Client: Which surface of the target does this minibinder cover? The target is a DUF3299 domain-containing protein from Hyphomicrobiales, and the binder has 64 residues.

Target sequence: MRAALIIAMLAPLSAGAQQAISHRLMAQTFSLTDSNLQARIWSDQVPEMLKFRKYLQSTPGGADKPLVGVVYTTNFQIEAKQIVVSVISNNCANAGGVPHLLFCPTRVVSLSGEKLEVLGNIPDLLVTVSEADAPQNARKATVATYDPQTHQITFANVDGNERTELSQKVVVR

Starting binder: MKEELLEKILDKLYQGRIQFRSKEVDENEIIIYAWYENQWYRLVIKNGVATVEESTEEAAEAVA

Structure prediction before any mutation:
Amino acid sequence: MRAALIIAMLAPLSAGAQQAISHRLMAQTFSLTDSNLQARIWSDQVPEMLKFRKYLQSTPGGADKPLVGVVYTTNFQIEAKQIVVSVISNNCANAGGVPHLLFCPTRVVSLSGEKLEVLGNIPDLLVTVSEADAPQNARKATVATYDPQTHQITFANVDGNERTELSQKVVVR
Amino acid sequence: MKEELLEKILDKLYQGRIQFRSKEVDENEIIIYAWYENQWYRLVIKNGVATVEESTEEAAEAVA
Repeated sequence: MRAALIIAMLAPLSAGAQQAISHRLMAQTFSLTDSNLQARIWSDQVPEMLKFRKYLQSTPGGADKPLVGVVYTTNFQIEAKQIVVSVISNNCANAGGVPHLLFCPTRVVSLSGEKLEVLGNIPDLLVTVSEADAPQNARKATVATYDPQTHQITFANVDGNERTELSQKVVVR
Repeated sequence: MKEELLEKILDKLYQGRIQFRSKEVDENEIIIYAWYENQWYRLVIKNGVATVEESTEEAAEAVA
């Protein structure tokens, strides 16, 4: 009696394609008076932001307001580096009568240990800025996408299921 | 009321969730143009006293 040879058909394993990773930019406050990552990223702007906030503190009801800046931010872990996308909500420009869309200064930086390197400086990224009290999962957002095949971060604005790609790109190697 | 309007605009400015432009006149006075509820407003904060009036996009754009 011959043993039957059973040939197991191996299903092709999906090779883990390097897929693009999209993150929503989320609002975050940062101290203008303490050492922190966002204050390092925006160190050249912190003095003017602090001065502006002190004018606001001088008004009635302003004395107990914290001296903070606001960014819309996310990060990506790429090999041994952390790539930080930071959009500062200071000095934004009107985007033609749409109250939640502003042109804002944006920096993409690489952080490796204590070393911070600016990879991209976009003076006028069109971003979704929440009017106060927007929830974390708001219908409208700006997303940053890392594509490992092109080594680039790209940007889009979403509104529910609608997505509008922006033209700016940052190379992150 | 102007006082209520001013308070609402200042609160949005504290939150950093409002389009604005500003110009420091000197160490005790700053002018702020803010877009709030489909209207430009001009705020002046001088020696801790704040005022607000309606303004225009043209005036806000002239500040840089």

Consultant: It covers a helical stretch bearing the target's Phe52, Tyr55, Leu56 and neighbouring Thr59, along with target loops around Ser89 to Asn94 and Ala132. Every structure and every effect on binding discussed here is computed, not measured. Each candidate is compared with the baseline, meaning the best design so far.

Client: What does L13Q do? The binder's Leu13, in the first helix, rests against the target's Leu56, and its backbone hydrogen-bonds to Arg53.

Consultant: The candidate is far less likely to bind, by the model. It has no reliable placement on the target, so its contacts are unknown. A polar amide may be a poor replacement for a leucine in nonpolar surroundings.

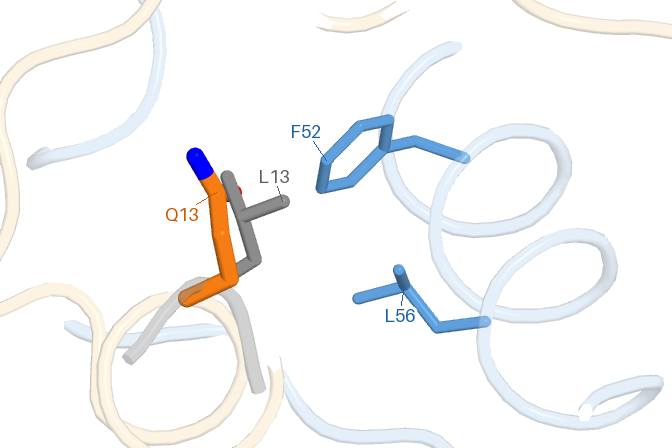
L13Q near the target's Phe52 and Leu56, with the old side chain gray, the new one orange and target residues blue. Throughout, dashed lines are the polar contacts of just the one model drawn; the description keeps to bonds found in a majority of the models.

Client: And R17L? The binder's Arg17 sits in a loop, against the target's Ala132.

Consultant: This comes out ahead in the prediction and becomes the baseline. The binder shifts, with Leu17 meeting the target's Leu102, Val129 and Glu131, and binder Lys12 forming a salt bridge to that glutamate. Leucine probably suits this partly hydrophobic patch, though contacts change elsewhere too.

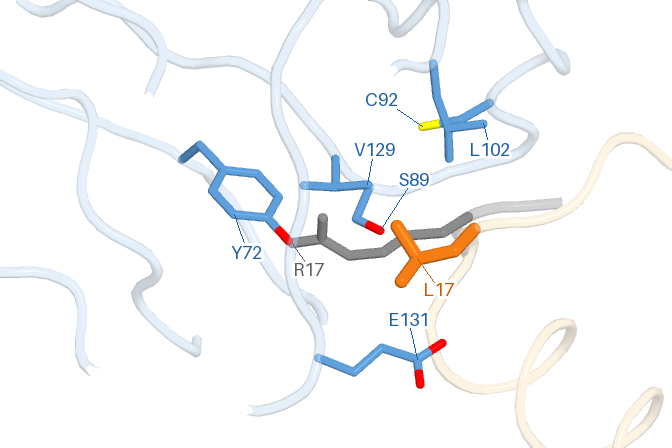
R17L, with the old binder laid onto the new pose, near the target's Leu102, Val129 and Glu131.

Client: Ile45, on the binder's third strand, touches the target's Tyr55 and Thr59. How does I45G fare?

Consultant: The substitution is predicted to be very damaging, and no trustworthy arrangement of the complex emerges. Glycine removes the side chain and favors strands poorly, so both the interface and the binder's fold may suffer.

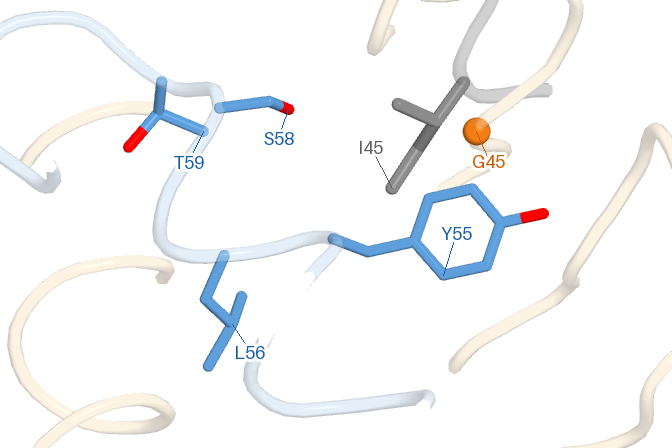
I45G beside the target's Tyr55, Leu56 and Thr59.

Client: What about Y14I? Tyr14, in the binder's first helix, lies against the target's Arg53, Leu56 and Lys65. It hydrogen-bonds to the backbone of target Pro66 and, through its own backbone, to Arg53.

Consultant: The modelled interaction gets weaker. Ile14 keeps the backbone bond and still touches the target's Leu56 and Lys65, but the Pro66 bond goes. The binder also shifts, taking its Leu17 off target Leu102. Tyrosine's reach and hydroxyl seem useful here.

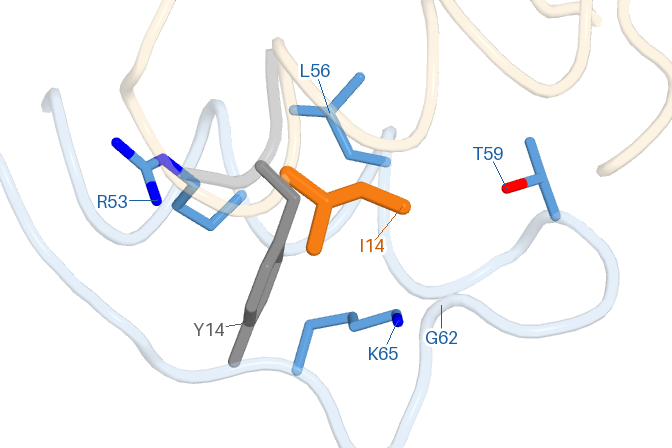
Y14I, with the old binder laid onto the new pose, near the target's Arg53, Leu56 and Lys65.

Client: The binder's loop residue Gln19 touches target Ala93 and shares a backbone-to-backbone hydrogen bond with Cys92. What happens with Q19S?

Consultant: By the model, this candidate is more likely to bind, so Q19S joins R17L in the baseline. Ser19 hydrogen-bonds to the backbone of the target's Cys92 and Asn94 and nestles against Ala93 and Asn94. A short side chain plausibly holds its hydroxyl at a good distance from that loop.

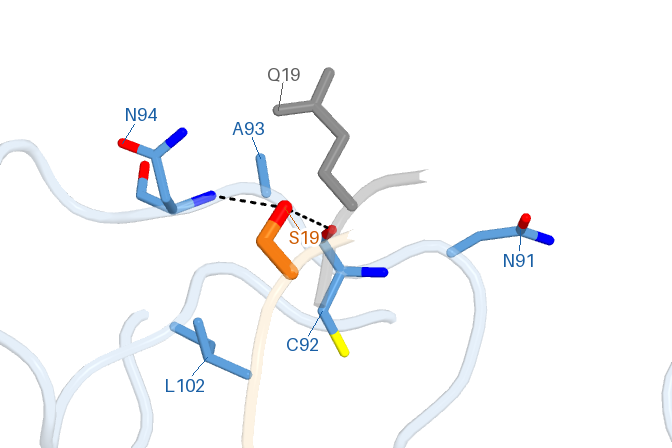
Q19S beside the target's Cys92, Ala93 and Asn94.

Client: How about N38L? Asn38, in a binder loop, only grazes the target's Gly97.

Consultant: It comes out behind in the prediction. Leu38 makes fuller contact with that glycine, but a glycine offers little nonpolar surface, which may leave the leucine mostly exposed.

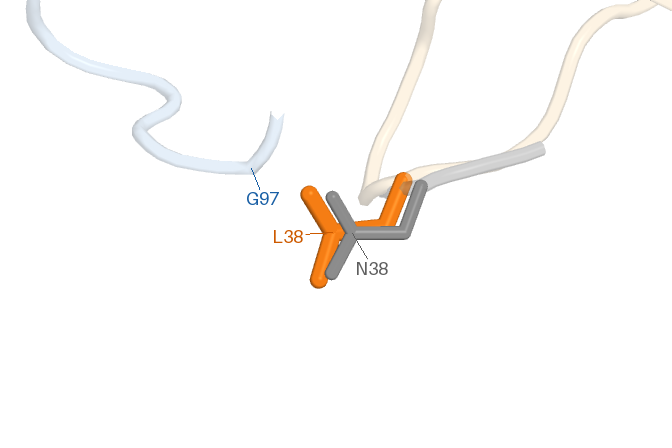
N38L next to the target's Gly97.

Client: Leu10, in the binder's first helix, leans on the target's Thr59. What does L10N bring?

Consultant: A weaker modelled interaction. Asn10 does form hydrogen bonds, to target Thr59 and the backbone of Leu56. These may not repay the cost of stripping water from an amide, and asparagine is also less at home in a helix than leucine.

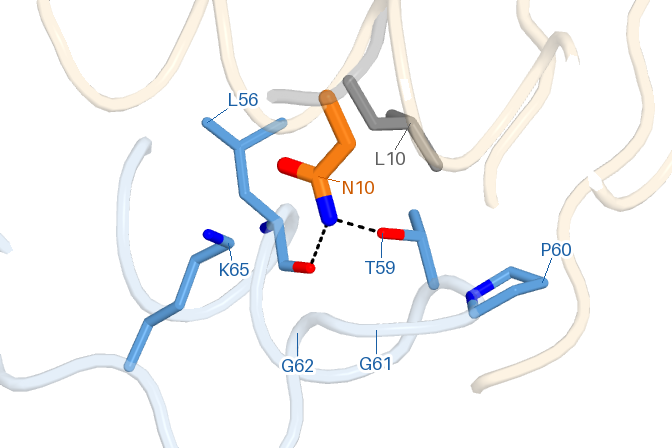
L10N near the target's Leu56 and Thr59.

Client: What if the binder's Asn38, with its faint contact to target Gly97, takes the substitution N38S?

Consultant: That candidate falls far behind in the prediction. Ser38 skims the same glycine, and binder Gln15 loses contact with target Glu131, as it also does with leucine here. The contacts don't explain so large a drop. Since both replacements fare worse, asparagine may support the loop's shape.

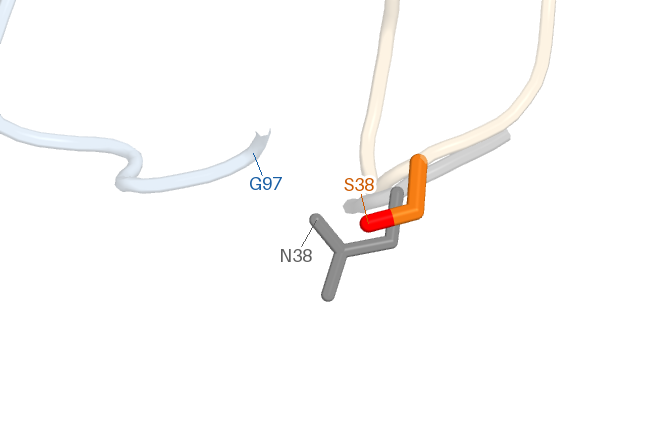
N38S next to the target's Gly97.

Client: And A50L? Ala50, on the binder's fourth strand, just brushes the target's Thr59.

Consultant: The modelled interaction gets much weaker. Leu50 now presses on that threonine while binder Leu10 loses it, and binder Gln15 leaves target Glu131. The larger side chain may crowd its neighbours.

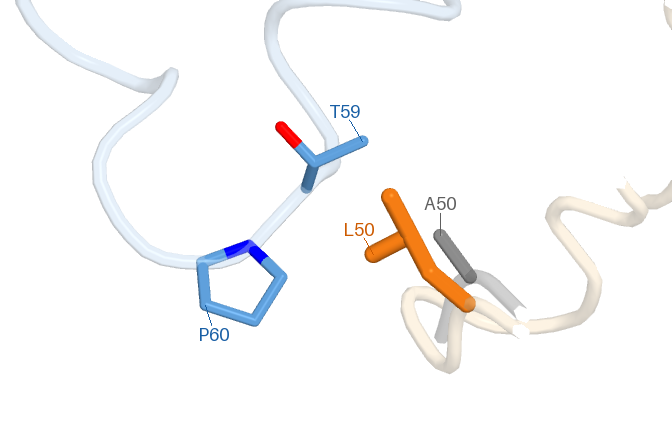
A50L beside the target's Thr59 and Pro60.

Client: Gly16, in a binder loop, hydrogen-bonds through its backbone to the target's Ser89. What is the effect of G16A?

Consultant: It is predicted to be advantageous, and the baseline now carries it with R17L and Q19S. Ala16 keeps the bond and adds contact with target Val70. Elsewhere, binder Leu13 regains target Leu56, and binder Trp35 gains a hydrogen bond to the backbone of target Gly96. The methyl group probably fills a small space and may steady the loop.

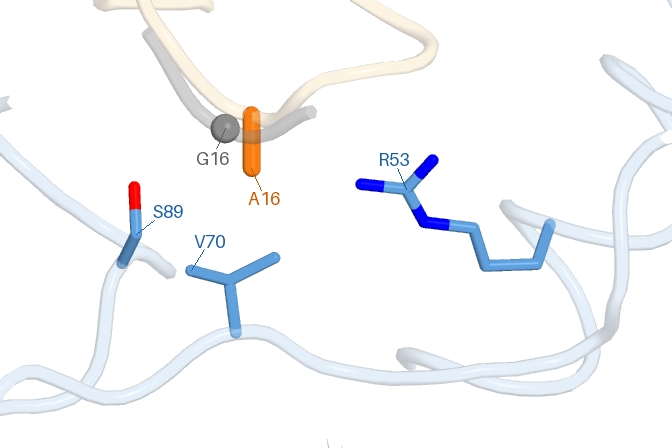
G16A among the target's Arg53, Val70 and Ser89.

Client: What of W35R? Besides making that bond, Trp35 on the binder's second strand lies against the target's Asn94 and Gly96.

Consultant: Binding becomes much less likely, by the model. Arg35 hydrogen-bonds to target Asn94, but the ring's packing and the Gly96 bond are gone. A flexible, charged side chain apparently cannot stand in for a broad, flat ring on this loop.

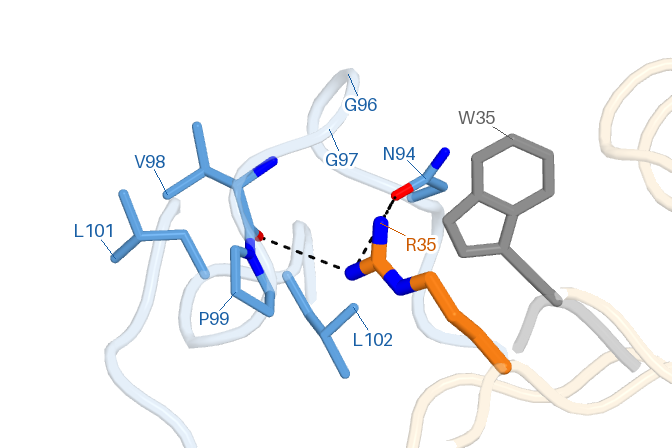
W35R by the target's Asn94, Gly96 and Gly97.

Client: The binder's loop residue Gly48 is only just in reach of the target's Ser58, Thr59 and Pro60. How does G48E do?

Consultant: It is predicted to be severely damaging. The binder cannot be placed with any confidence, leaving no contacts to interpret. The loop may need a backbone shape that glycine adopts easily, or there may be no room for glutamate.

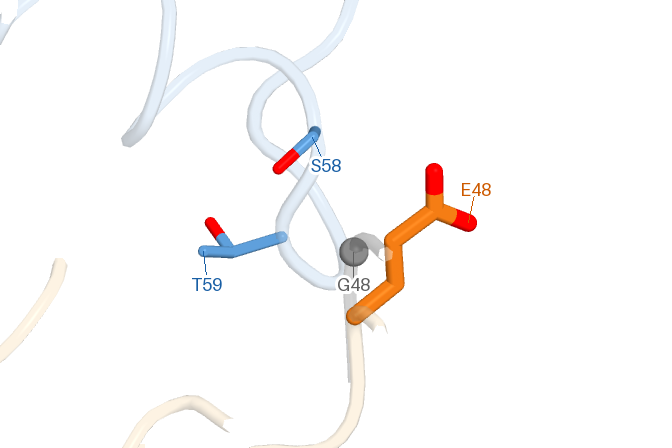
G48E near the target's Ser58 and Thr59.

Client: And E27D? Glu27, in a binder loop, uses its backbone to hydrogen-bond to the target's Tyr55.

Consultant: The substitution is predicted to be tolerated, with essentially no change, and the baseline keeps glutamate. Asp27 makes the same bond. Shortening the side chain presumably matters little when the backbone makes the contact and the charge stays.

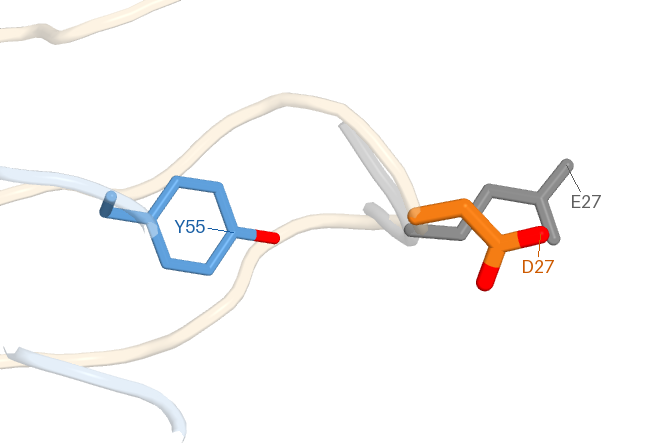
E27D beside the target's Tyr55.

Client: What does L13F do? In the baseline, binder Leu13 touches target Leu56 and has its backbone bond to Arg53.

Consultant: In the prediction, it comes out far behind. Phe13 keeps both contacts and adds the target's Phe52. However, binder Ala16 loses its bond to target Ser89, and binder Leu17 comes off target Val129. The bulkier ring may unseat the adjoining loop. Together with the glutamine result, this suggests that both size and nonpolar character matter here.

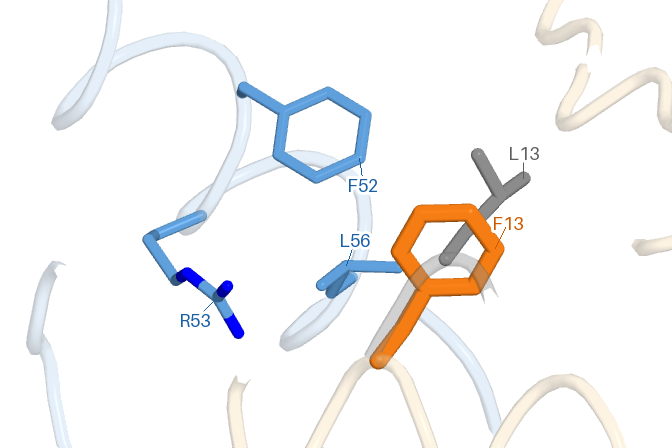
L13F among the target's Phe52, Arg53 and Leu56.

Client: Phe20, on the binder's first strand, sits against the target's Phe52. What about F20L?

Consultant: The modelled interaction weakens sharply. Leu20 still reaches that ring, but the binder's Gln15, Leu17 and Ser19 lose their contacts with the target's Glu131, Val129 and Ala93, respectively. The pairing of aromatic rings may help position the preceding binder loop.

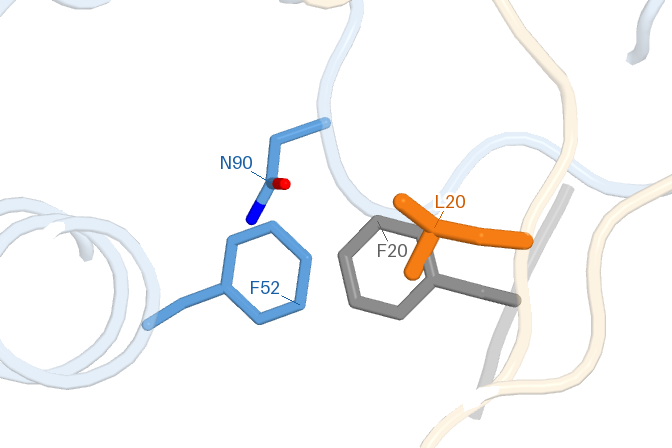
F20L near the target's Phe52 and Asn90.

Client: And F20M, replacing the same binder phenylalanine against target Phe52?

Consultant: This candidate is less likely to bind, by the model, though the drop is smaller than with leucine. Met20 touches the target's Phe52 and Asn91, while binder Trp35 loses its bond to target Gly96 and binder Gln15 leaves target Glu131. Methionine's length and flexibility may mimic the ring better than leucine does, without matching it.

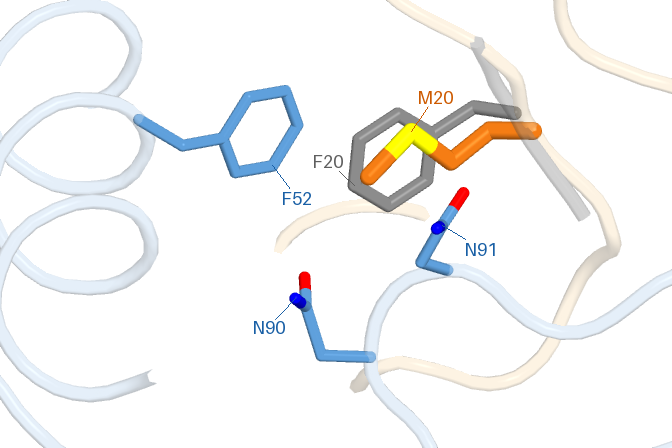
F20M near the target's Phe52, Asn90 and Asn91.

Client: Which design is best overall?

Consultant: The one carrying G16A, R17L and Q19S. It comes out far ahead of the starting binder in the prediction, and its interface is modelled with confidence.

Final binder: MKEELLEKILDKLYQALISFRSKEVDENEIIIYAWYENQWYRLVIKNGVATVEESTEEAAEAVA

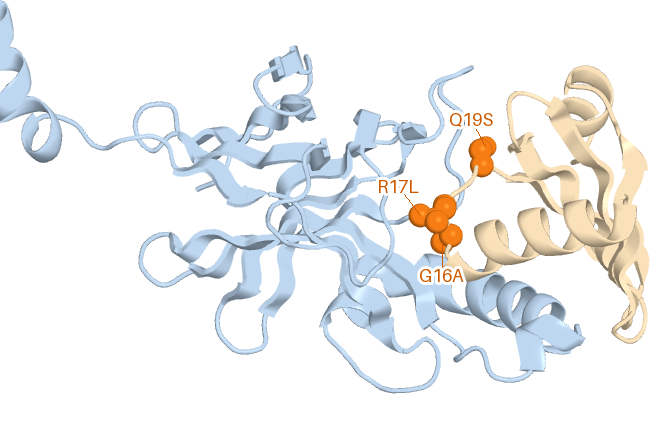
The whole final complex, with the target pale blue, the binder pale orange and the side chains that differ from the start as orange spheres.

Client: So what does this target want from a binder?

Consultant: The predictions favor nonpolar and aromatic cover for the target's helical stretch. That means binder Leu13 and Tyr14 on target Leu56, binder Phe20 on target Phe52, and binder Ile45 on target Tyr55 and Thr59. The binder's Ile30 and Ile32 join this patch, and its Glu24 forms a salt bridge with target Lys51, though no candidate tests those positions.

Facing the target's loops and nearby strand, they favor a small alanine at binder position 16 against Val70, a hydrophobic leucine at 17 against Val129, a short hydroxyl at 19 for the backbone of Cys92 and Asn94, and tryptophan's ring at 35 over Asn94 and Gly96.

They argue against polar amides at binder positions 10 and 13, extra bulk at 13 and 50, removing the side chain at 45, and giving up the rings at 14, 20 and 35. They also favor keeping the binder's Asn38 and Gly48, although both hardly meet the target. An added contact or hydrogen bond is not enough to improve predicted binding, so favor side chains that fit their own spot while keeping the rest of the interface seated.